# Mutating a nanobody at its interface with HspQ

The target was heat shock protein HspQ from an Omnitrophica bacterium, possibly a single domain of it: MNGKKVSNFKFEVGQIIFHKRYKYRGVIFDRDPACKADESWYQKNQTQPDRKQPWYHVLVHDAAHTTYVAESNLEPDDTGEPVRHPILPRIFKSFVNNRYYHQSMN

The starting binder was a 115-residue nanobody (VHH): EVQLVESGGGLVQAGESLRLSCAASGSIISLSDVGWYRQPPGKQREGVAAIFYRDITDYAESVKGRFAISKANAKNTVYLQMNSLRPEDTAVYYCKVIINFGPYWGQGTQVTVSS

Folding the sequences together gives this model.
Amino acid sequence: MNGKKVSNFKFEVGQIIFHKRYKYRGVIFDRDPACKADESWYQKNQTQPDRKQPWYHVLVHDAAHTTYVAESNLEPDDTGEPVRHPILPRIFKSFVNNRYYHQSMN
Amino acid sequence: EVQLVESGGGLVQAGESLRLSCAASGSIISLSDVGWYRQPPGKQREGVAAIFYRDITDYAESVKGRFAISKANAKNTVYLQMNSLRPEDTAVYYCKVIINFGPYWGQGTQVTVSS
Repeated sequence: MNGKKVSNFKFEVGQIIFHKRYKYRGVIFDRDPACKADESWYQKNQTQPDRKQPWYHVLVHDAAHTTYVAESNLEPDDTGEPVRHPILPRIFKSFVNNRYYHQSMN
Repeated sequence: EVQLVESGGGLVQAGESLRLSCAASGSIISLSDVGWYRQPPGKQREGVAAIFYRDITDYAESVKGRFAISKANAKNTVYLQMNSLRPEDTAVYYCKVIINFGPYWGQGTQVTVSS
């Protein structure tokens, strides 16, 4: 049975991704089916990606900040390495098979 | 261009409270990471409090339980409520906003706590 999900999300919460344009790794910690930003924020975005695709909240690897980015700018992480971020332990409790989870996996 | 205006600083006595405000140009605070930093006299700038998406907060150990950071997204403003102030809290306080392309810093507001 070859079913499609209604949401059309390419990436999952807890997945490690790579930002193709700005060349950074990160972990998705929330997602929206479309851009939630108001127009004033969106107009400041240099890439101006389609608002009607999924947008993701990302804990940026080796940084203290987060980003809000369009799906079209992302690809899966190819390193297999963990992400370092100050608030990551506040959100995720386990790391199994290259993915973060909110709960311990025991 | 993002501009940040801090306000609410001043001279207070130990044990008193102050509320700092950081107002941003444009409607950007709701999706931004916002932090308060301070620079005590003769010392390096240090982190005080941060607020992230979904109101996840983080505080320096020296201010936990005394300071509270919050966002007012409708006003595009971030607050730092500072209670039980001590002379060692004397510093210039800066807000910092990161919105994919930052950081952006305000110019600072002086807080002086006398004994």

The site spanned target strands carrying F29, D30, H57 and T66 to Y68, helical segments carrying W41, K44, R90 and I91, and loop residues such as A37, D38, H65 and I87. All three of the nanobody's binding loops, CDR1 to CDR3, touched it. Residues are numbered sequentially along each chain, not by an antibody scheme.

Nothing was measured in the lab: every structure and outcome was computed. Each trial made one mutation in the parent sequence, meaning the best design up to that point.

## Contacts across the three loops

In trial 1, between the parent sequence and its N100L variant, the predicted better binder was the parent, by far. In CDR3, N100 had packed against target W41 and T67 and hydrogen-bonded to the backbone of target Y68. The variant could not be placed reliably. Leucine is similar in size but has no polar group, so the hydrogen bond probably mattered.

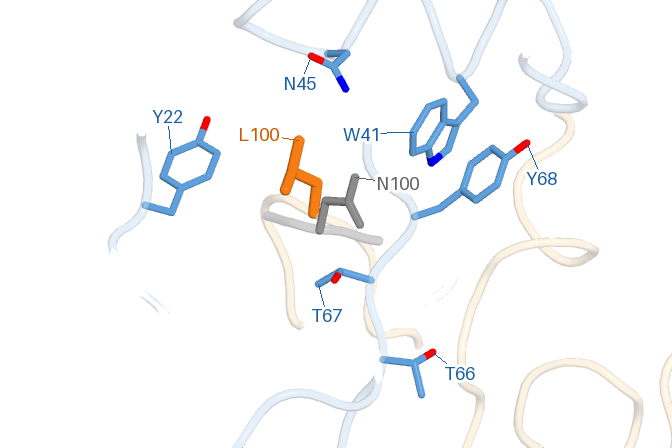
N100L near target W41, T67 and Y68, with the old side chain in gray, the new one in orange and target residues in blue. In every panel, a dashed line is a polar contact in that particular model; some don't hold up in repeat predictions, and the text doesn't count them.

Trial 2 tested L31I, which was predicted to hurt binding. L31, in CDR1, had rested on target A37 and Y68, and the variant's position was uncertain. Isoleucine is just as hydrophobic but branches closer to the backbone, which may have made it a poorer fit.

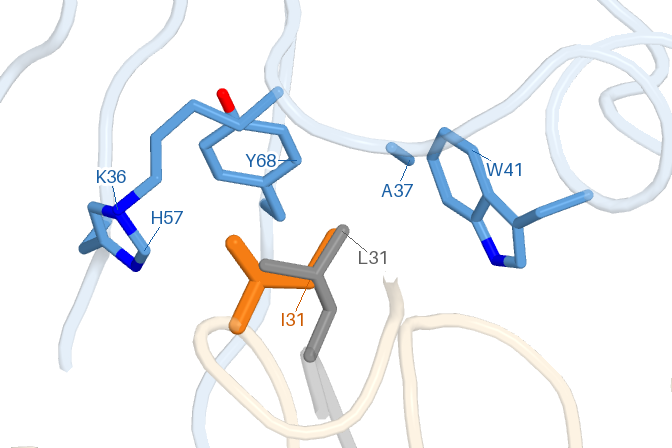
L31I with target K36, A37, W41, H57 and Y68.

Predicted affinity after T57Q, in trial 3, turned out far lower. T57 in CDR2 had hydrogen-bonded to target R90 through its backbone, and no dependable arrangement emerged for the variant. Glutamine has the same backbone atoms, so that contact does not explain the loss. Threonine may have helped hold the local shape.

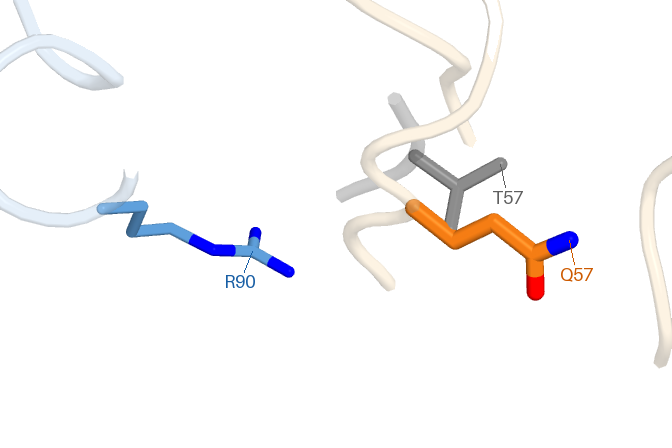
T57Q beside target R90.

## CDR2 and the strand around target T66

Introducing Y53H in trial 4 greatly increased predicted affinity. Y53, in CDR2, had packed against target F29, D30 and H57. Histidine kept that packing and added hydrogen bonds to target D30 and H57. Its smaller ring, with nitrogens that can donate or accept hydrogen bonds, apparently suited this partly polar patch. Y53H was carried forward.

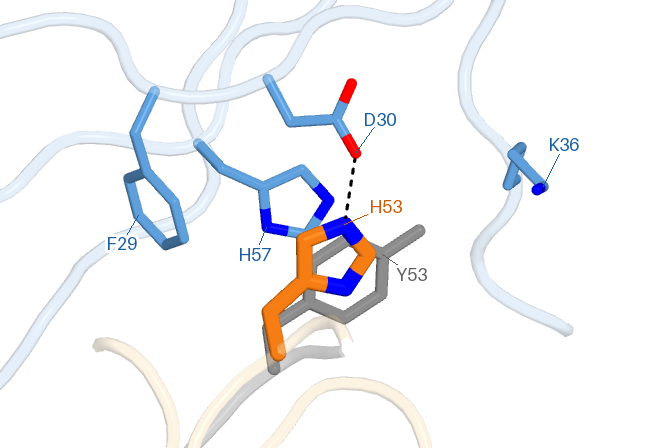
Y53H with target F29, D30, K36 and H57.

With I56M in trial 5, modelled binding fell sharply. I56 in CDR2 had sat against a hydrophobic cluster of target F29, I87 and I91, whereas the variant had no well-defined placement. Methionine is also nonpolar, but its long, flexible chain may have filled the space less snugly.

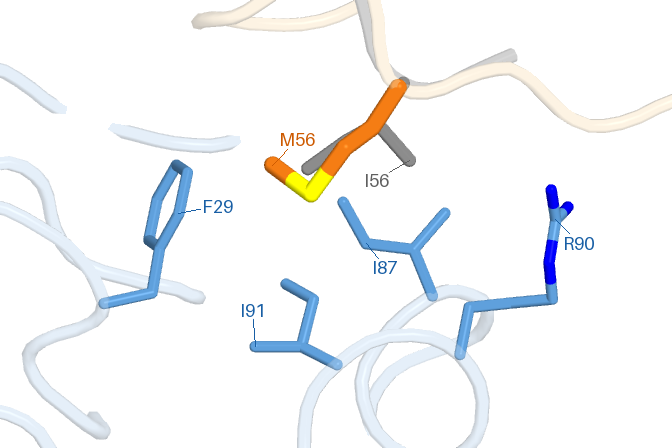
I56M with target F29, I87, R90 and I91.

Of the parent sequence and the F52L variant in trial 6, the parent was expected to bind far better. F52 in CDR2 had lain against target T66 and I87, and the leucine version could not be positioned with confidence. Hydrophobicity alone seemed insufficient without the broad, flat ring.

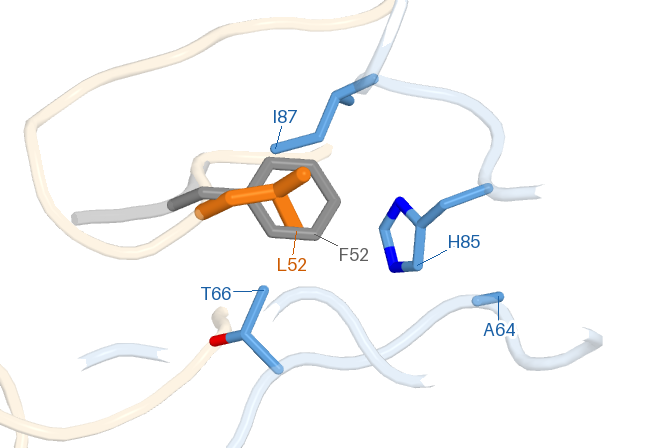
F52L, laid onto the earlier design's pose, with target A64, T66, H85 and I87.

Trial 7 turned to D33L, which hurt predicted binding badly. D33 in CDR1 had packed on target H65 and T66, hydrogen-bonding to both the side chain and the backbone of T66. How the variant would sit was unclear. Leucine's side chain can make neither bond, a likely reason for the drop.

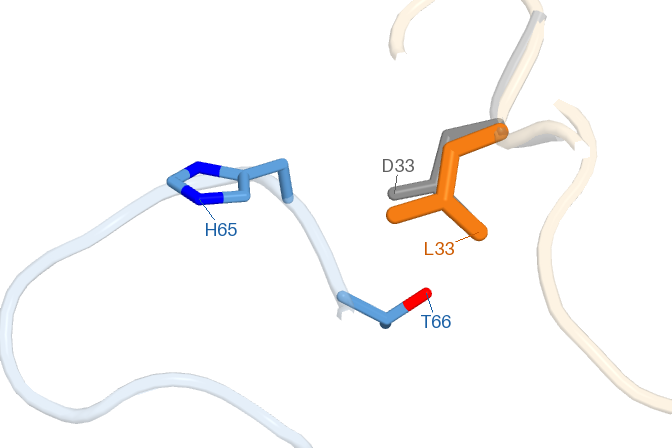
D33L, laid onto the earlier design's pose, with target H65 and T66.

Computed affinity following F52Q, in trial 8, was much lower. A flexible, polar side chain replaced the ring that had covered target T66 and I87, and no trustworthy complex resulted. Together with the leucine result, this suggested a need for a large nonpolar face.

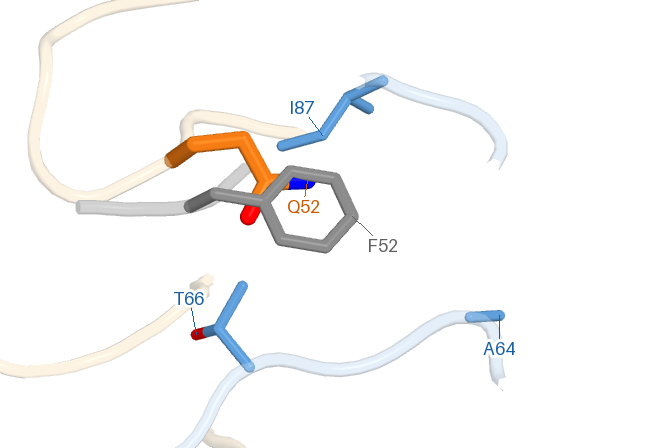
F52Q with target A64, T66 and I87.

Introducing D33Q in trial 9 strongly decreased predicted affinity and left the binder's placement unresolved. Glutamine can form hydrogen bonds, but it is longer than aspartate and uncharged. The bonds to target T66 therefore seemed to depend on aspartate's short reach, its charge, or both.

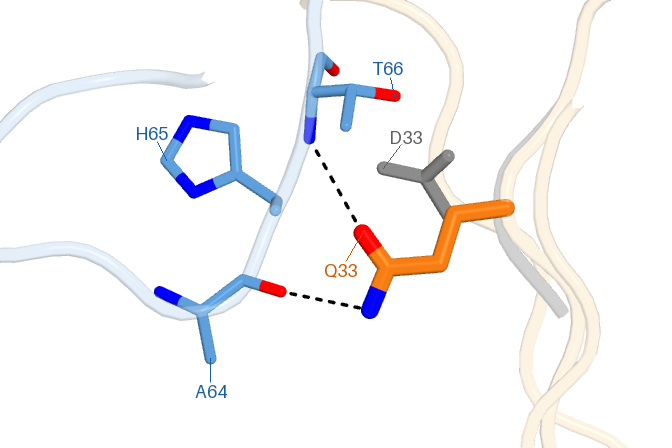
D33Q with target A64, H65 and T66.

## CDR1 and the surface around target W41

With S27Y in trial 10, predicted binding went down. S27 in CDR1 had hydrogen-bonded to target D38, while tyrosine packed on target W41 instead. Binder I28 gained contact with target D38, and binder F101 with target W41. However, binder V2 lost target K44, and binder K64 came near the like-charged target R90. The bulky ring may have shifted the binder unfavorably.

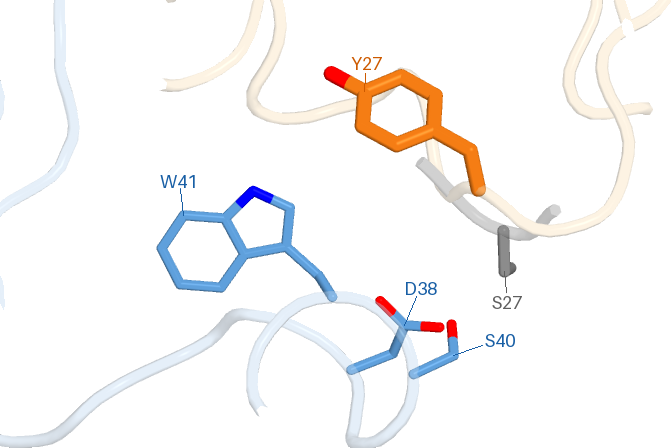
S27Y with target D38, S40 and W41.

In trial 11, between the parent sequence and the L31F variant, the predicted better binder was the variant. L31 had by now been touching target A37, W41 and Y68. Phenylalanine kept these contacts, reached target K36 and H57, and gained a backbone hydrogen bond to target W41. The larger ring probably filled a space that leucine only partly occupied and isoleucine fitted poorly. L31F joined the parent sequence.

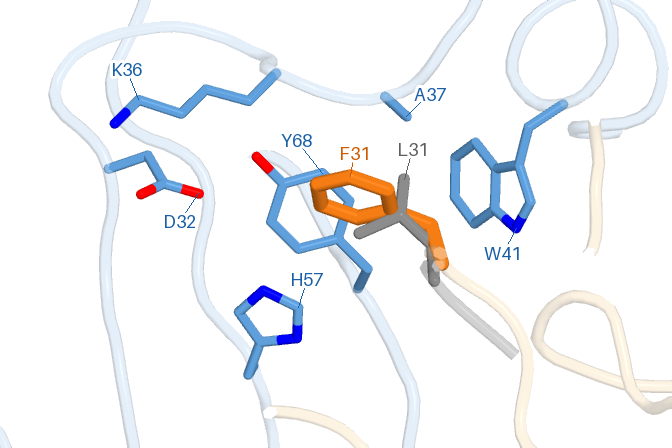
L31F with target D32, K36, A37, W41, H57 and Y68.

Trial 12 revisited D33L in this new parent, and it was again predicted to hurt binding severely. Aspartate had still been packing on target T66 and bonding to its side chain and backbone, and the variant again lacked a reliable placement. The extra packing at binder position 31 apparently could not stand in for those bonds.

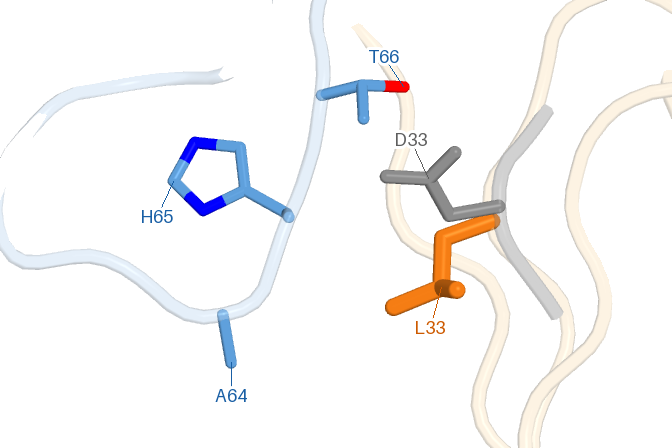
D33L, laid onto the earlier design's pose, with target A64, H65 and T66.

Predicted affinity after S32G, in trial 13, came out lower. Binder S32 had only grazed target W41, and glycine made no consistent contact. Its neighbors suffered too: binder S27 stopped packing on target D38, and binder I28 lost its packing and F31 its backbone hydrogen bond with target W41. Glycine's flexibility may have loosened CDR1.

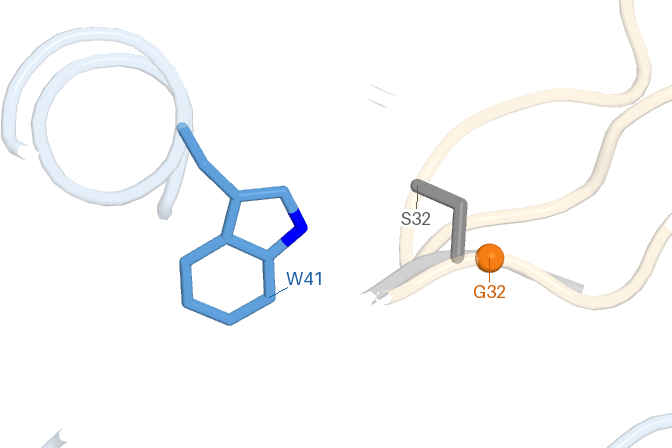
S32G beside target W41.

Introducing S27D in trial 14 left predicted affinity about unchanged, and the parent was retained. Serine had packed on target D38 and hydrogen-bonded to it. Aspartate kept the packing but traded the bond for two nearby negative charges. The contacts do not explain why this cost so little, though size may have mattered more than charge here, given the tyrosine result.

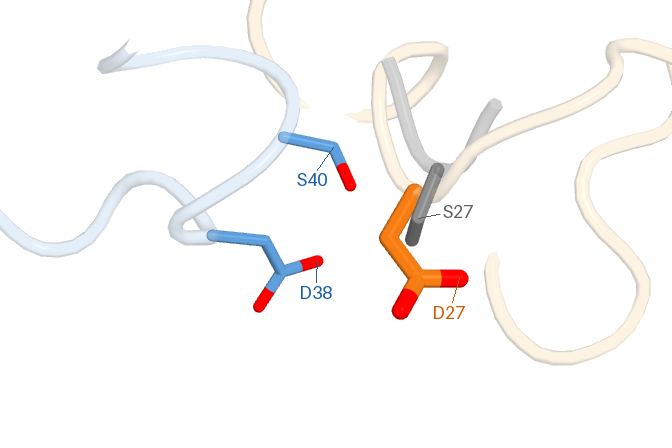
S27D with target D38 and S40.

## Around target H65, I87 and W41

With I98Q in trial 15, modelled binding went up. Both isoleucine and glutamine at this CDR3 position packed on target H65, and binder F101 now touched H65 as well. No new hydrogen bond appeared. A flexible, polar side chain may have suited the histidine's surroundings or let the loop settle closer. I98Q was carried forward.

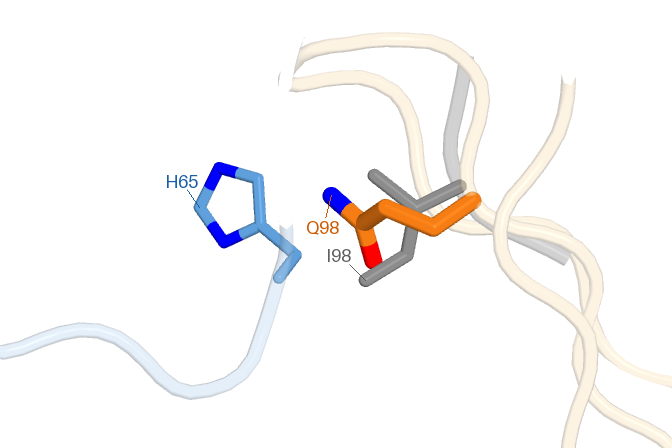
I98Q beside target H65.

Of the parent sequence and the F52A variant in trial 16, the parent was by far the stronger predicted binder. Phenylalanine had covered target T66 and I87, but alanine only brushed I87. Binder I56 gained contact with target F29, while binder S32 lost its hydrogen bond to target W41 and binder F101 left target Y24 and H65. The ring seemed to steady the wider interface.

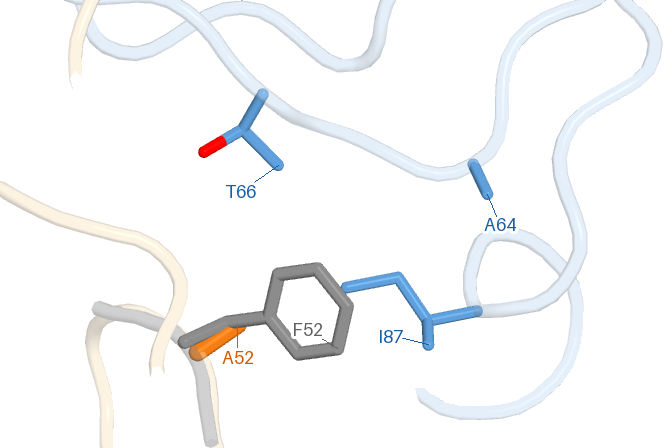
F52A with target A64, T66 and I87.

Trial 17 examined Q98H, which was predicted to weaken binding. Histidine packed on target H65, as glutamine had. Elsewhere, binder F101 lost target Y24 and gained target K44, binder I99 lost K44, and binder S32 lost its bond to target W41. Polarity alone seemed insufficient: a rigid ring, like branched isoleucine, may have accommodated the loop less well than glutamine.

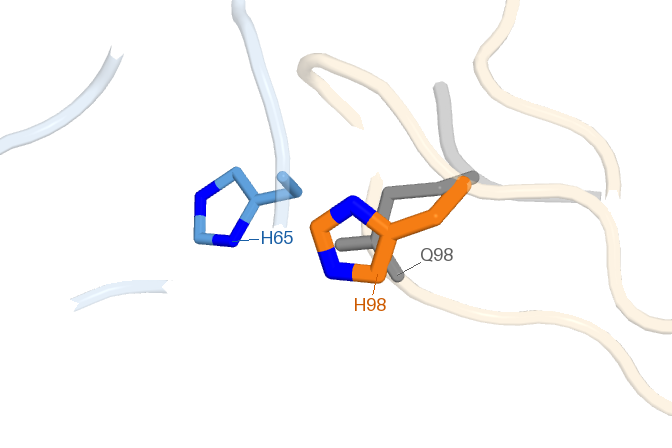
Q98H beside target H65.

Computed affinity following I28V, in trial 18, was about the same, so the parent stayed. Both side chains packed on target S40 and W41 from CDR1. Valine keeps isoleucine's branching and lacks just one carbon, which apparently contributed little.

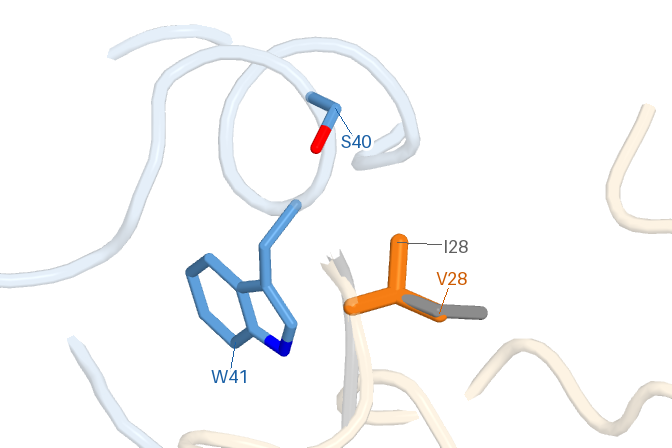
I28V with target S40 and W41.

Introducing S32G again in trial 19 decreased predicted affinity. In this parent, binder S32 had hydrogen-bonded to target W41, whereas glycine held no lasting contact. Binder F31 lost its packing and backbone bond with W41, and binder S27 lost its backbone bond to target S40. New contacts from binder I56 to target F29, and from binder F101 to target W41 and K44, did not compensate. Serine again seemed to support the surrounding loop.

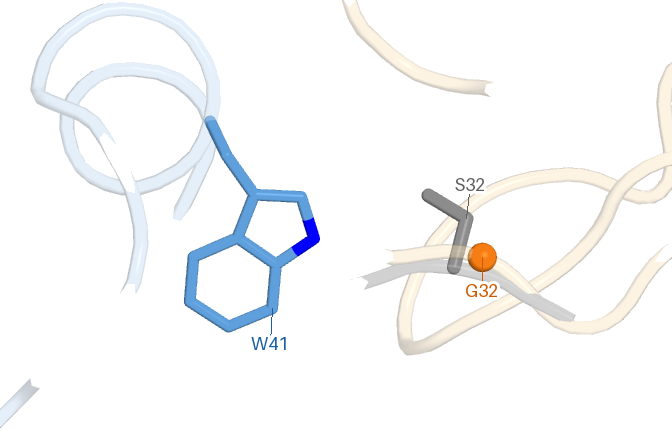
S32G with target W41.

## The interface as a whole

The best design carried Y53H, L31F and I98Q. It was predicted to bind far better than the starting nanobody, with a confidently modelled interface.

Its sequence was: EVQLVESGGGLVQAGESLRLSCAASGSIISFSDVGWYRQPPGKQREGVAAIFHRDITDYAESVKGRFAISKANAKNTVYLQMNSLRPEDTAVYYCKVQINFGPYWGQGTQVTVSS

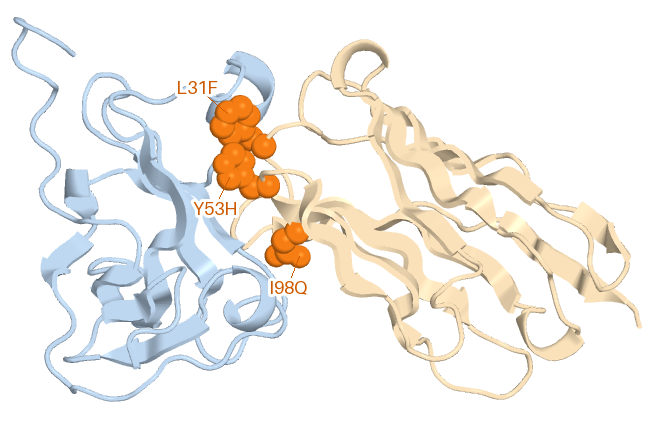
The final complex, with the target in pale blue, the binder in pale orange and side chains that differ from the start as orange spheres.

The predictions favored aromatic rings at three binder positions. These were phenylalanine at 31, against target A37, W41 and Y68; phenylalanine at 52, against target T66 and I87; and histidine at 53, hydrogen-bonded to target D30 and H57. They also favored isoleucine at 56 over methionine beside target I87 and I91.

The preferred polar residues on the binder were aspartate at 33 for target T66, asparagine at 100 for the backbone of target Y68, serine at 32 beside target W41, threonine at 57 near target R90, and glutamine at 98 against target H65. Salt bridges from binder R54 to target D30 and binder D58 to target R90 were present but untested.

Binder position 27 tolerated aspartate and position 28 tolerated valine. Elsewhere, the predictions argued against removing the ring at 52, replacing the short hydrogen-bonding side chains at 33 and 100, or placing glycine at 32 or tyrosine at 27. Even L31I lowered predicted binding, so a side chain's shape appeared to matter along with its chemical class.